Side-chain recognition between an antibody Fv and a MIP18 family-like protein

The target is a MIP18 family-like domain-containing protein: MSELPSKEALLEALKVVKDPEIPVNVVDLGLIYRLEVKEGGEVDIDMTLTSMGCPVQDMIQADAELACVQVEGVKKVNVEFVWSPPWSPAKMSEDGKKQMRMFGFNF

The starting Fv, with heavy (H:) and light (L:) chains each numbered sequentially, is: VH: QVQLVQSGAEVKKPGASVKVSCKAFGYTHTRQYIHWVRQAPGQGLEWVGWILIENGKANYAQKFQGRVTMTRDTSISTAYMELSRLRSDDTAVYYCARAPVIFNVLRIWGQGTMVTVSS VL: DIQMTQSPSSVSASVGDRVTIACRASESINNDLNWYQQRPGKAPQLLIYAASYSMSGVPSRFSGSGSGTDFTLTINSLQPEDFATYYCQQTYTTRWTFGGGTKLEIK

Predicted structure:
Amino acid sequence: MSELPSKEALLEALKVVKDPEIPVNVVDLGLIYRLEVKEGGEVDIDMTLTSMGCPVQDMIQADAELACVQVEGVKKVNVEFVWSPPWSPAKMSEDGKKQMRMFGFNF
Amino acid sequence: QVQLVQSGAEVKKPGASVKVSCKAFGYTHTRQYIHWVRQAPGQGLEWVGWILIENGKANYAQKFQGRVTMTRDTSISTAYMELSRLRSDDTAVYYCARAPVIFNVLRIWGQGTMVTVSS
Amino acid sequence: DIQMTQSPSSVSASVGDRVTIACRASESINNDLNWYQQRPGKAPQLLIYAASYSMSGVPSRFSGSGSGTDFTLTINSLQPEDFATYYCQQTYTTRWTFGGGTKLEIK
């Protein structure tokens, strides 16, 4: 039986997922609402975006799935976009806020 | 650092088409939106649509469906907006603006292109 | 499409005055509202995003508030450079809409 992936390894892997113009990763932005590792190496991720009007959900979803599938023990990744509660800047880490300020955003 | 430079002013007759270019300088990549926003003289801002540079998919305001086409050439970091069957009320400054994919904001704007439609 | 109604359409004020500009959405847009400033002959500039957060370099006399359908831009202690046109913009849906604008003129 393969060792299951850790949540910590998955969160670290997700840090590669970022906007190339504003390269703050989805973890530091507070966009990962839930991460569950299931028996058999299946991973469920609830993600949000900064608004529902983001037309690139598919691209962000694919990036997150690709990043997580590289983690040892992962067999399948399911990403679902959720909108409740609405994202707010309070969900960002302090490192995320510091990086956002470098690109002209005050939080 | 990043700058959007648009093509020069155009004067057109009704019924013609116009194609405005928007070239990016500085840090460039393909995962970005170029939005087009127009402003008739003395009037407010009007969103025309966006194009995702990576794959060329576009989304247009309903008012412009069937008359506007947005394209891009990634080899020269340039987006285009073409508006056909021009009317006098299409006279406006046409801006391009760049939005990141995660945040829905228009941070970086081109200088604008005046398109005048007159008989 | 979501309609954005700004009021007033114009306002005359003096340096040092406090001005409040309202923006109403035809349906709830959570906090997915931006404010832009446009000086004559110039492209618009992003001022406020997510209803209440300022871009870097925006003076503290500018503040945004509201959520849902009712939003306000307030300018405390007007300065000569603040005489411009202000636009709200929703980004809640994939088809963005601007308000009609508020022209702020010197009295």

All structures here, and all calls on whether binding rises, falls or holds, are computed rather than measured.

The first mutant carries L:N30M, at a CDR-L1 asparagine that only grazes target P86. Against the starting design, which serves as the incumbent, the predicted verdict is neutral. The methionine settles against P86, and hydrogen bonds appear from L:D32 and L:T91 to the backbone of target M52 and G53, respectively. These added contacts bring no evident benefit, and the mutation is not kept.

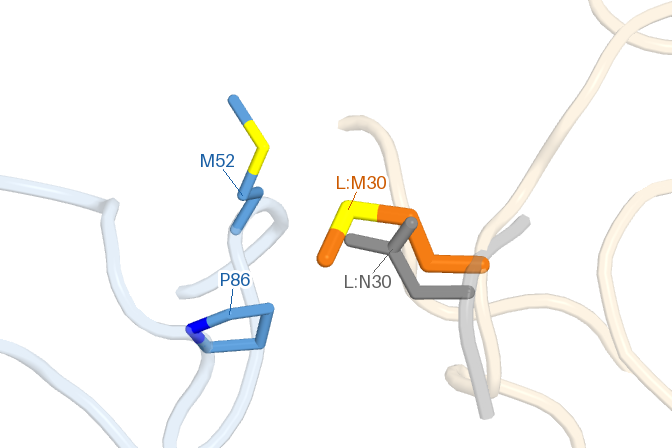
L:N30M is shown near target M52 and P86, with the old side chain gray, the new one orange and target residues blue. Here and below, any dashes link polar atoms that lie close in one sampled model; the description keeps to bonds found in a majority of the models.

H:R31V replaces a CDR-H1 arginine that lies against target P20 and M59 and forms a salt bridge with target D63. The prediction is that it does little to binding, so the incumbent stands. Valine gives up the salt bridge but keeps both nonpolar contacts, which suggests that the charge pair contributes little net binding energy.

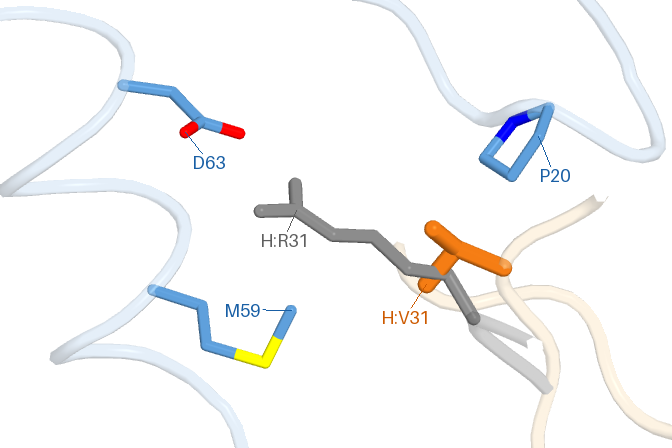
H:R31V is shown with target P20, M59 and D63.

In CDR-H3, H:P100H changes a proline that rests on target E21 and I22. The computed outcome is no real change in binding, and proline stays. Histidine touches the same two residues. Nearby, H:Y33 gains a hydrogen bond to the backbone of target P55, while H:R107 loses its salt bridge to E21. The site appears to accept another ring, with small adjustments that may cancel.

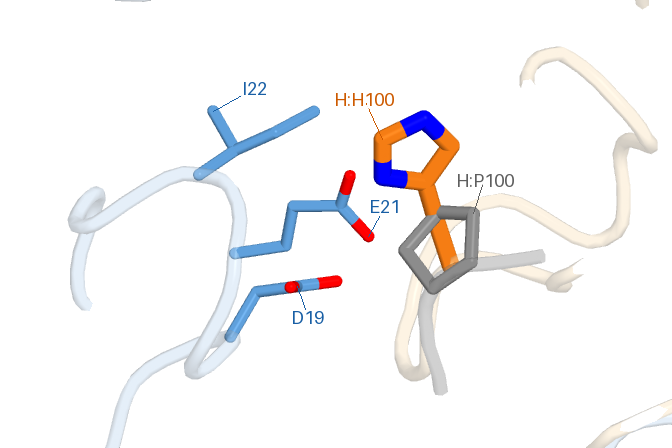
H:P100H is shown with target D19, E21 and I22.

The H:Y27N mutant alters a CDR-H1 tyrosine that leans on target P20 and hydrogen-bonds to its backbone. Its predicted binding is on par with that of the incumbent, which remains in place. Asparagine preserves the hydrogen bond without the packing, so the aromatic ring seems dispensable.

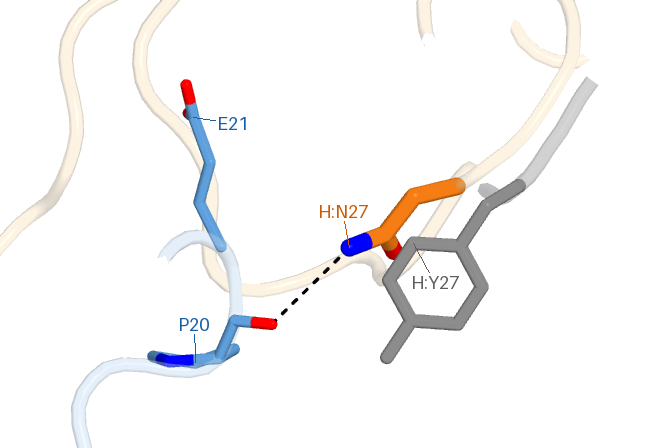
H:Y27N is shown beside target P20 and E21.

L:T93H falls in CDR-L3, where the threonine makes only glancing contact with target G53. Applied to the incumbent, it is modelled as binding-neutral and is set aside. The histidine finds no lasting partner on the target, probably because this side chain lies at the margin of the interface.

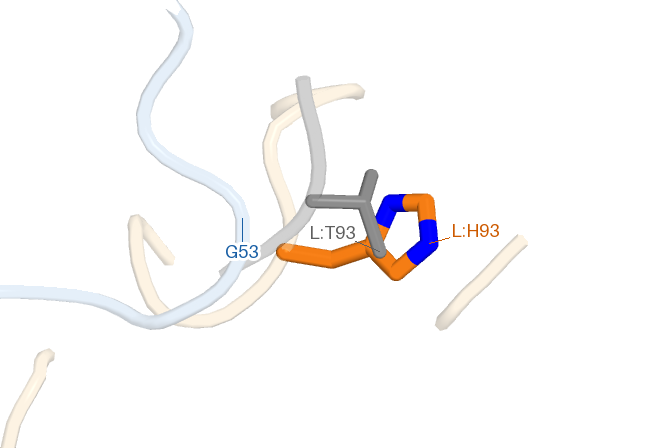
L:T93H is shown near target G53.

L:S54T modifies a CDR-L2 serine whose main chain hydrogen-bonds to that of target N106. The computed verdict is neutral, and serine is retained. Threonine still bonds to N106 through its backbone. An interaction made by the main chain plausibly cares little about an extra methyl group on the side chain.

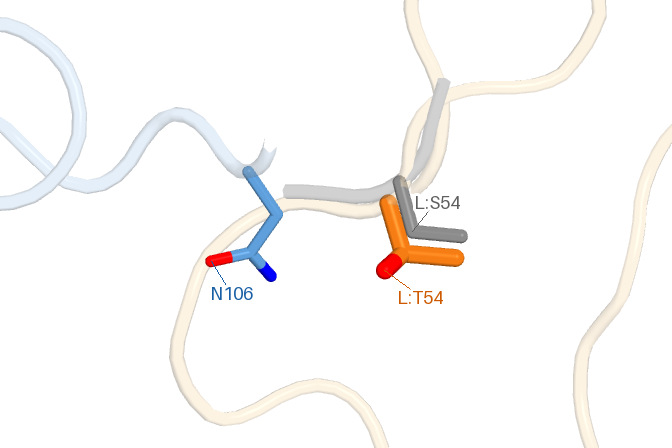
L:S54T is shown with target N106.

H:N104D puts a negative charge on a CDR-H3 position that hydrogen-bonds to target S51. It is predicted to leave binding much as it is, and it is not adopted. Aspartate maintains the bond to S51, although a few packing contacts lapse elsewhere. Both amide and carboxylate can accept a hydrogen bond from serine, which may explain their equivalence.

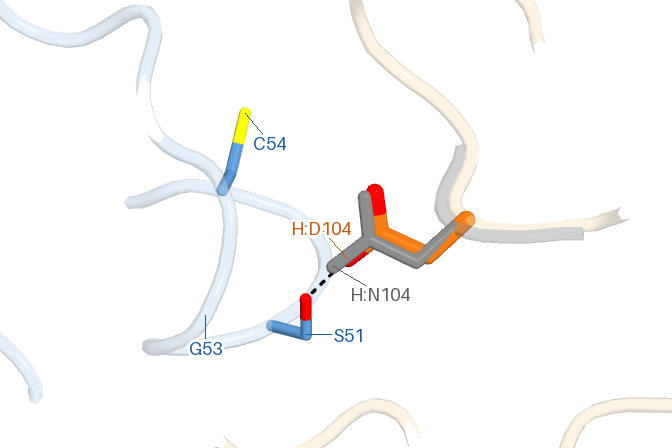
H:N104D is shown with target S51, G53 and C54.

H:P100R returns to the CDR-H3 proline that sits against target E21 and I22. The predicted outcome is a large loss of binding, and the mutant is discarded. The complex can no longer be modelled with confidence, so no contacts can be assigned to the arginine. Since histidine is tolerated, proline itself is not required. A long, charged side chain may simply fit poorly here, even with an acidic target residue close by.

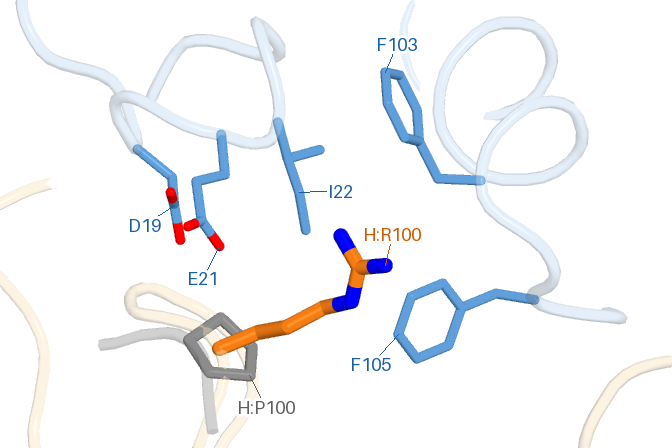
The site of H:P100R is shown with target D19, E21, I22, F103 and F105.

The L:S56T mutant changes a CDR-L2 serine that lies on target G104 and shares a main-chain hydrogen bond with it. Its expected binding matches that of the incumbent, which is unchanged. Threonine keeps both interactions and adds a hydrogen bond to the G104 backbone, while H:L52 loses contact with target V56. The new bond may do little more than replace one to water.

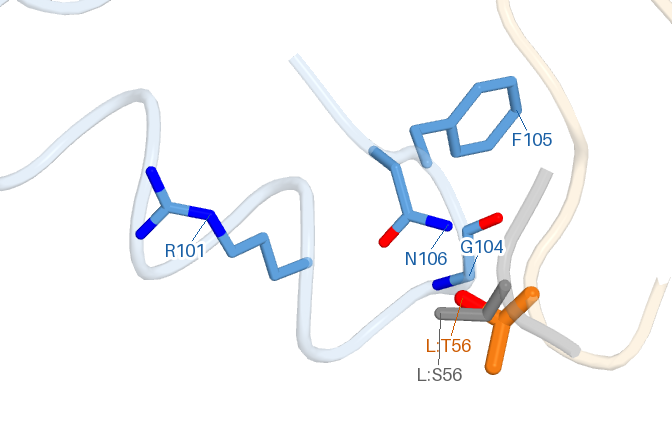
L:S56T is shown with target R101, G104, F105 and N106.

H:Y27G removes altogether the CDR-H1 side chain that touches and hydrogen-bonds to target P20. Applied to the incumbent, it is binding-neutral in the prediction and is not carried forward. Glycine makes no persistent contact, and H:H29 also comes away from P20. Taken with the asparagine mutant, this implies that neither the ring nor the hydrogen bond of H:Y27 bears much load.

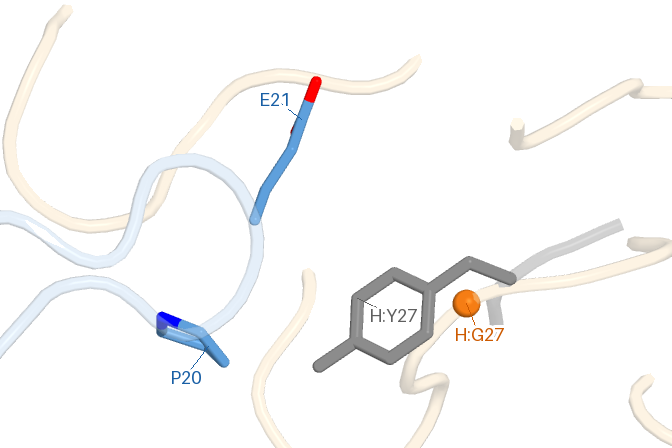
H:Y27G is shown beside target P20 and E21.

H:F103P replaces a CDR-H3 phenylalanine nestled among target L29, T50 and M100. The predicted verdict is neutral, and phenylalanine stays. The proline lies instead against target F105 and F107, while neighboring H:I102 picks up packing on target T50 and W87 and loses it on target D19. The loop seems to compensate by repacking, so the result need not mean that the phenylalanine is idle.

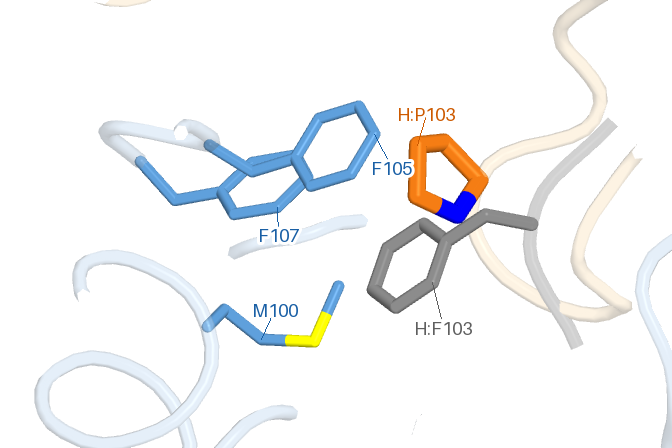
H:F103P is shown with target M100, F105 and F107, with the old binder superimposed on the new pose.

H:Q32Y changes a CDR-H1 glutamine that has no stable contact with the target. The prediction is that it enhances binding, and this mutant becomes the incumbent. The tyrosine itself only brushes target E21. Elsewhere, H:F103 gains contact with target I22 and the L:T91 backbone bonds to target S51, while H:Y27 lets go of target P20 and H:L52 of target V56. Direct contact does not explain the gain; the ring may help to position the surrounding loops.

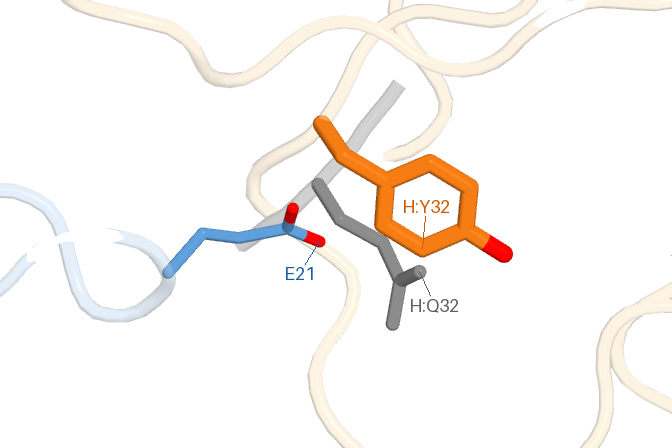
H:Q32Y is shown near target E21.

On that background, L:D32N removes the charge from a CDR-L1 aspartate that lightly touches target T50 and S51. The computed outcome is a gain in binding, and the mutation joins H:Q32Y in the incumbent. Asparagine touches the same residues just as lightly, so the contacts offer no clear cause. One possibility is that a neutral amide is less costly than a carboxylate to withdraw from water beside this uncharged loop.

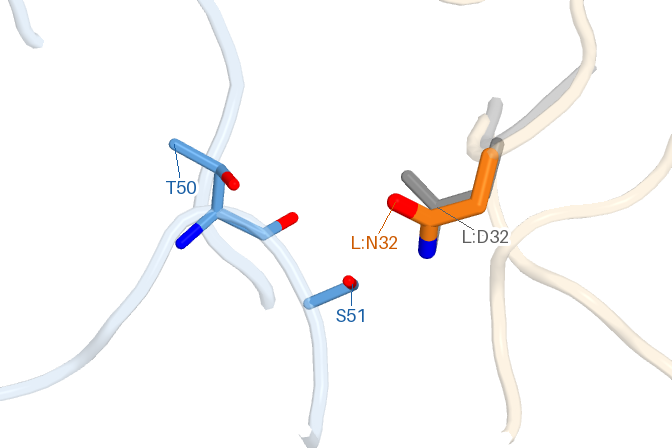
L:D32N is shown with target T50 and S51.

The L:Y53V mutant shrinks a CDR-L2 tyrosine that rests against target P89 and F107. Its modelled binding is level with that of the incumbent, so tyrosine is kept. Valine holds on to F107 and trades P89 for target F105. One nonpolar contact apparently substitutes for another on this patch.

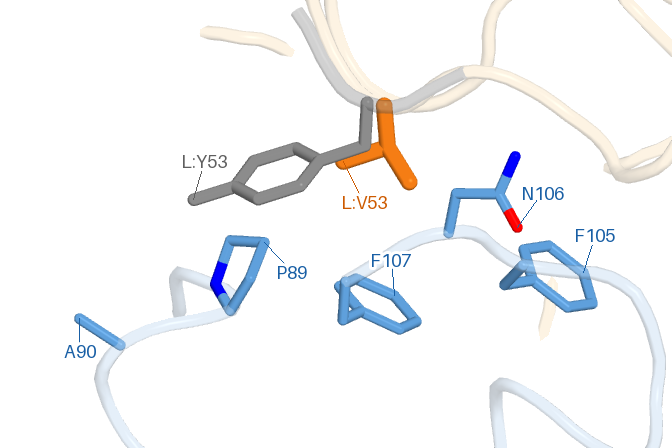
L:Y53V is shown with target P89, A90, F105, N106 and F107.

H:Y33F takes the hydroxyl off a CDR-H1 tyrosine that, in the incumbent, lies against target P55. The mutation is predicted to favor binding and is carried forward with H:Q32Y and L:D32N. Phenylalanine reaches both P55 and target V56. In the light chain, L:Y49 gains contact with target P89 and L:T94 loses it with target G53. A wholly nonpolar ring probably suits the proline and valine surface better, having no hydroxyl to accommodate.

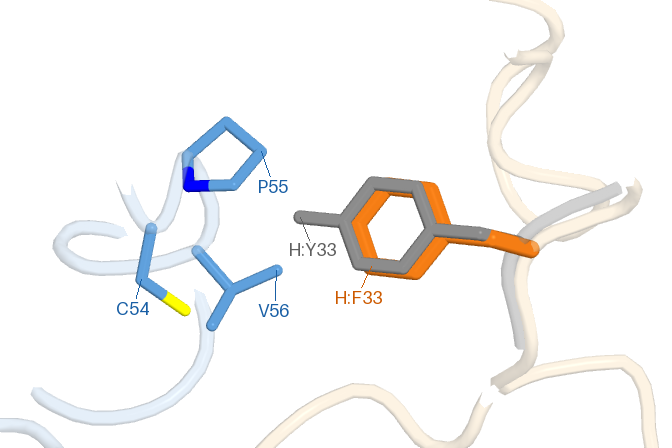
H:Y33F is shown with target C54, P55 and V56.

H:I102N alters a CDR-H3 isoleucine that packs against target D19 and I60 while its backbone hydrogen-bonds to target D19 and T50. The predicted verdict is a large loss, and isoleucine stays. Asparagine retains the backbone bonds and the packing on D19, but touches target L29 in place of I60. In the same loop, H:P100 loses contact with target E21 and H:V105 with target F105. The likely cause is a polar amide placed in a largely hydrophobic site, a cost that intact backbone bonds do not offset.

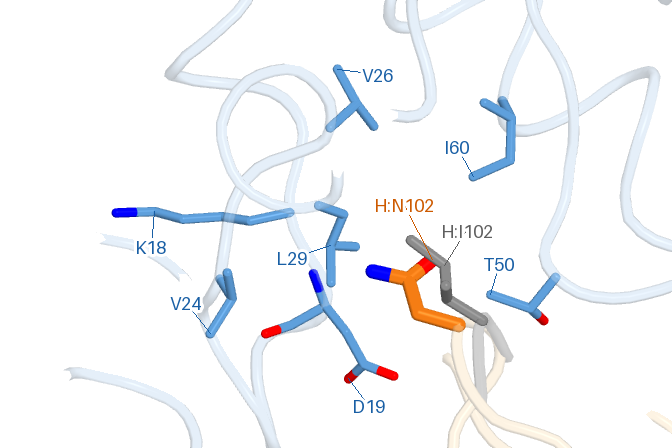
H:I102N is shown with target K18, D19, V24, V26, L29, T50 and I60.

The best design overall combines H:Q32Y, H:Y33F and L:D32N. Its interface is modelled with confidence, and its predicted binding is far better than that of the starting Fv.

Its sequence is: VH: QVQLVQSGAEVKKPGASVKVSCKAFGYTHTRYFIHWVRQAPGQGLEWVGWILIENGKANYAQKFQGRVTMTRDTSISTAYMELSRLRSDDTAVYYCARAPVIFNVLRIWGQGTMVTVSS VL: DIQMTQSPSSVSASVGDRVTIACRASESINNNLNWYQQRPGKAPQLLIYAASYSMSGVPSRFSGSGSGTDFTLTINSLQPEDFATYYCQQTYTTRWTFGGGTKLEIK

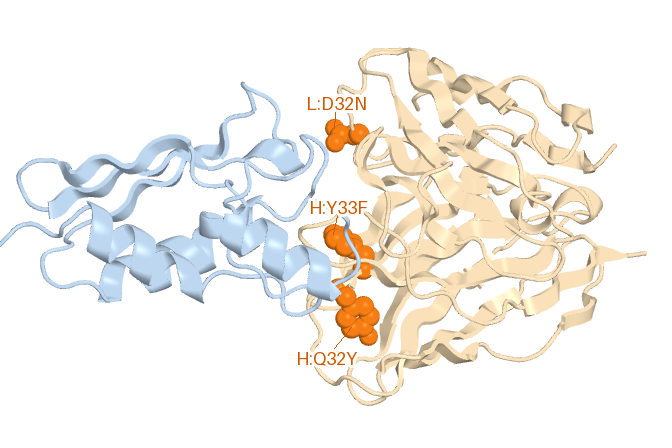
The whole final complex is shown with the target pale blue, the binder pale orange and the side chains that differ from the start as orange spheres.

The predictions favor a binder that lays a largely nonpolar CDR-H3 against the target. H:I102 pairs backbone bonds to target D19 and T50 with a hydrophobic side chain against target I60, and H:100 takes a compact ring, proline or histidine, against target E21 and I22. Around this core, the preferred residues are phenylalanine at H:33 over target P55 and V56, tyrosine at H:32, and a neutral amide at L:32, which in the final model hydrogen-bonds to the backbone of target T50. The model also retains the salt bridge from H:R98 to target E21 and the packing of L:Y49 on target F105 and F107, though no mutant tests either. CDR-L2 holds target G104 and N106 through its main chain, with serine or threonine serving equally at L:54 and L:56.

H:27, H:31, H:103, H:104, L:30, L:53 and L:93 tolerate the substitutions tried, and extra contacts alone do not ensure stronger predicted binding. What the predictions most disfavor is arginine at H:100 and a polar side chain such as asparagine at H:102.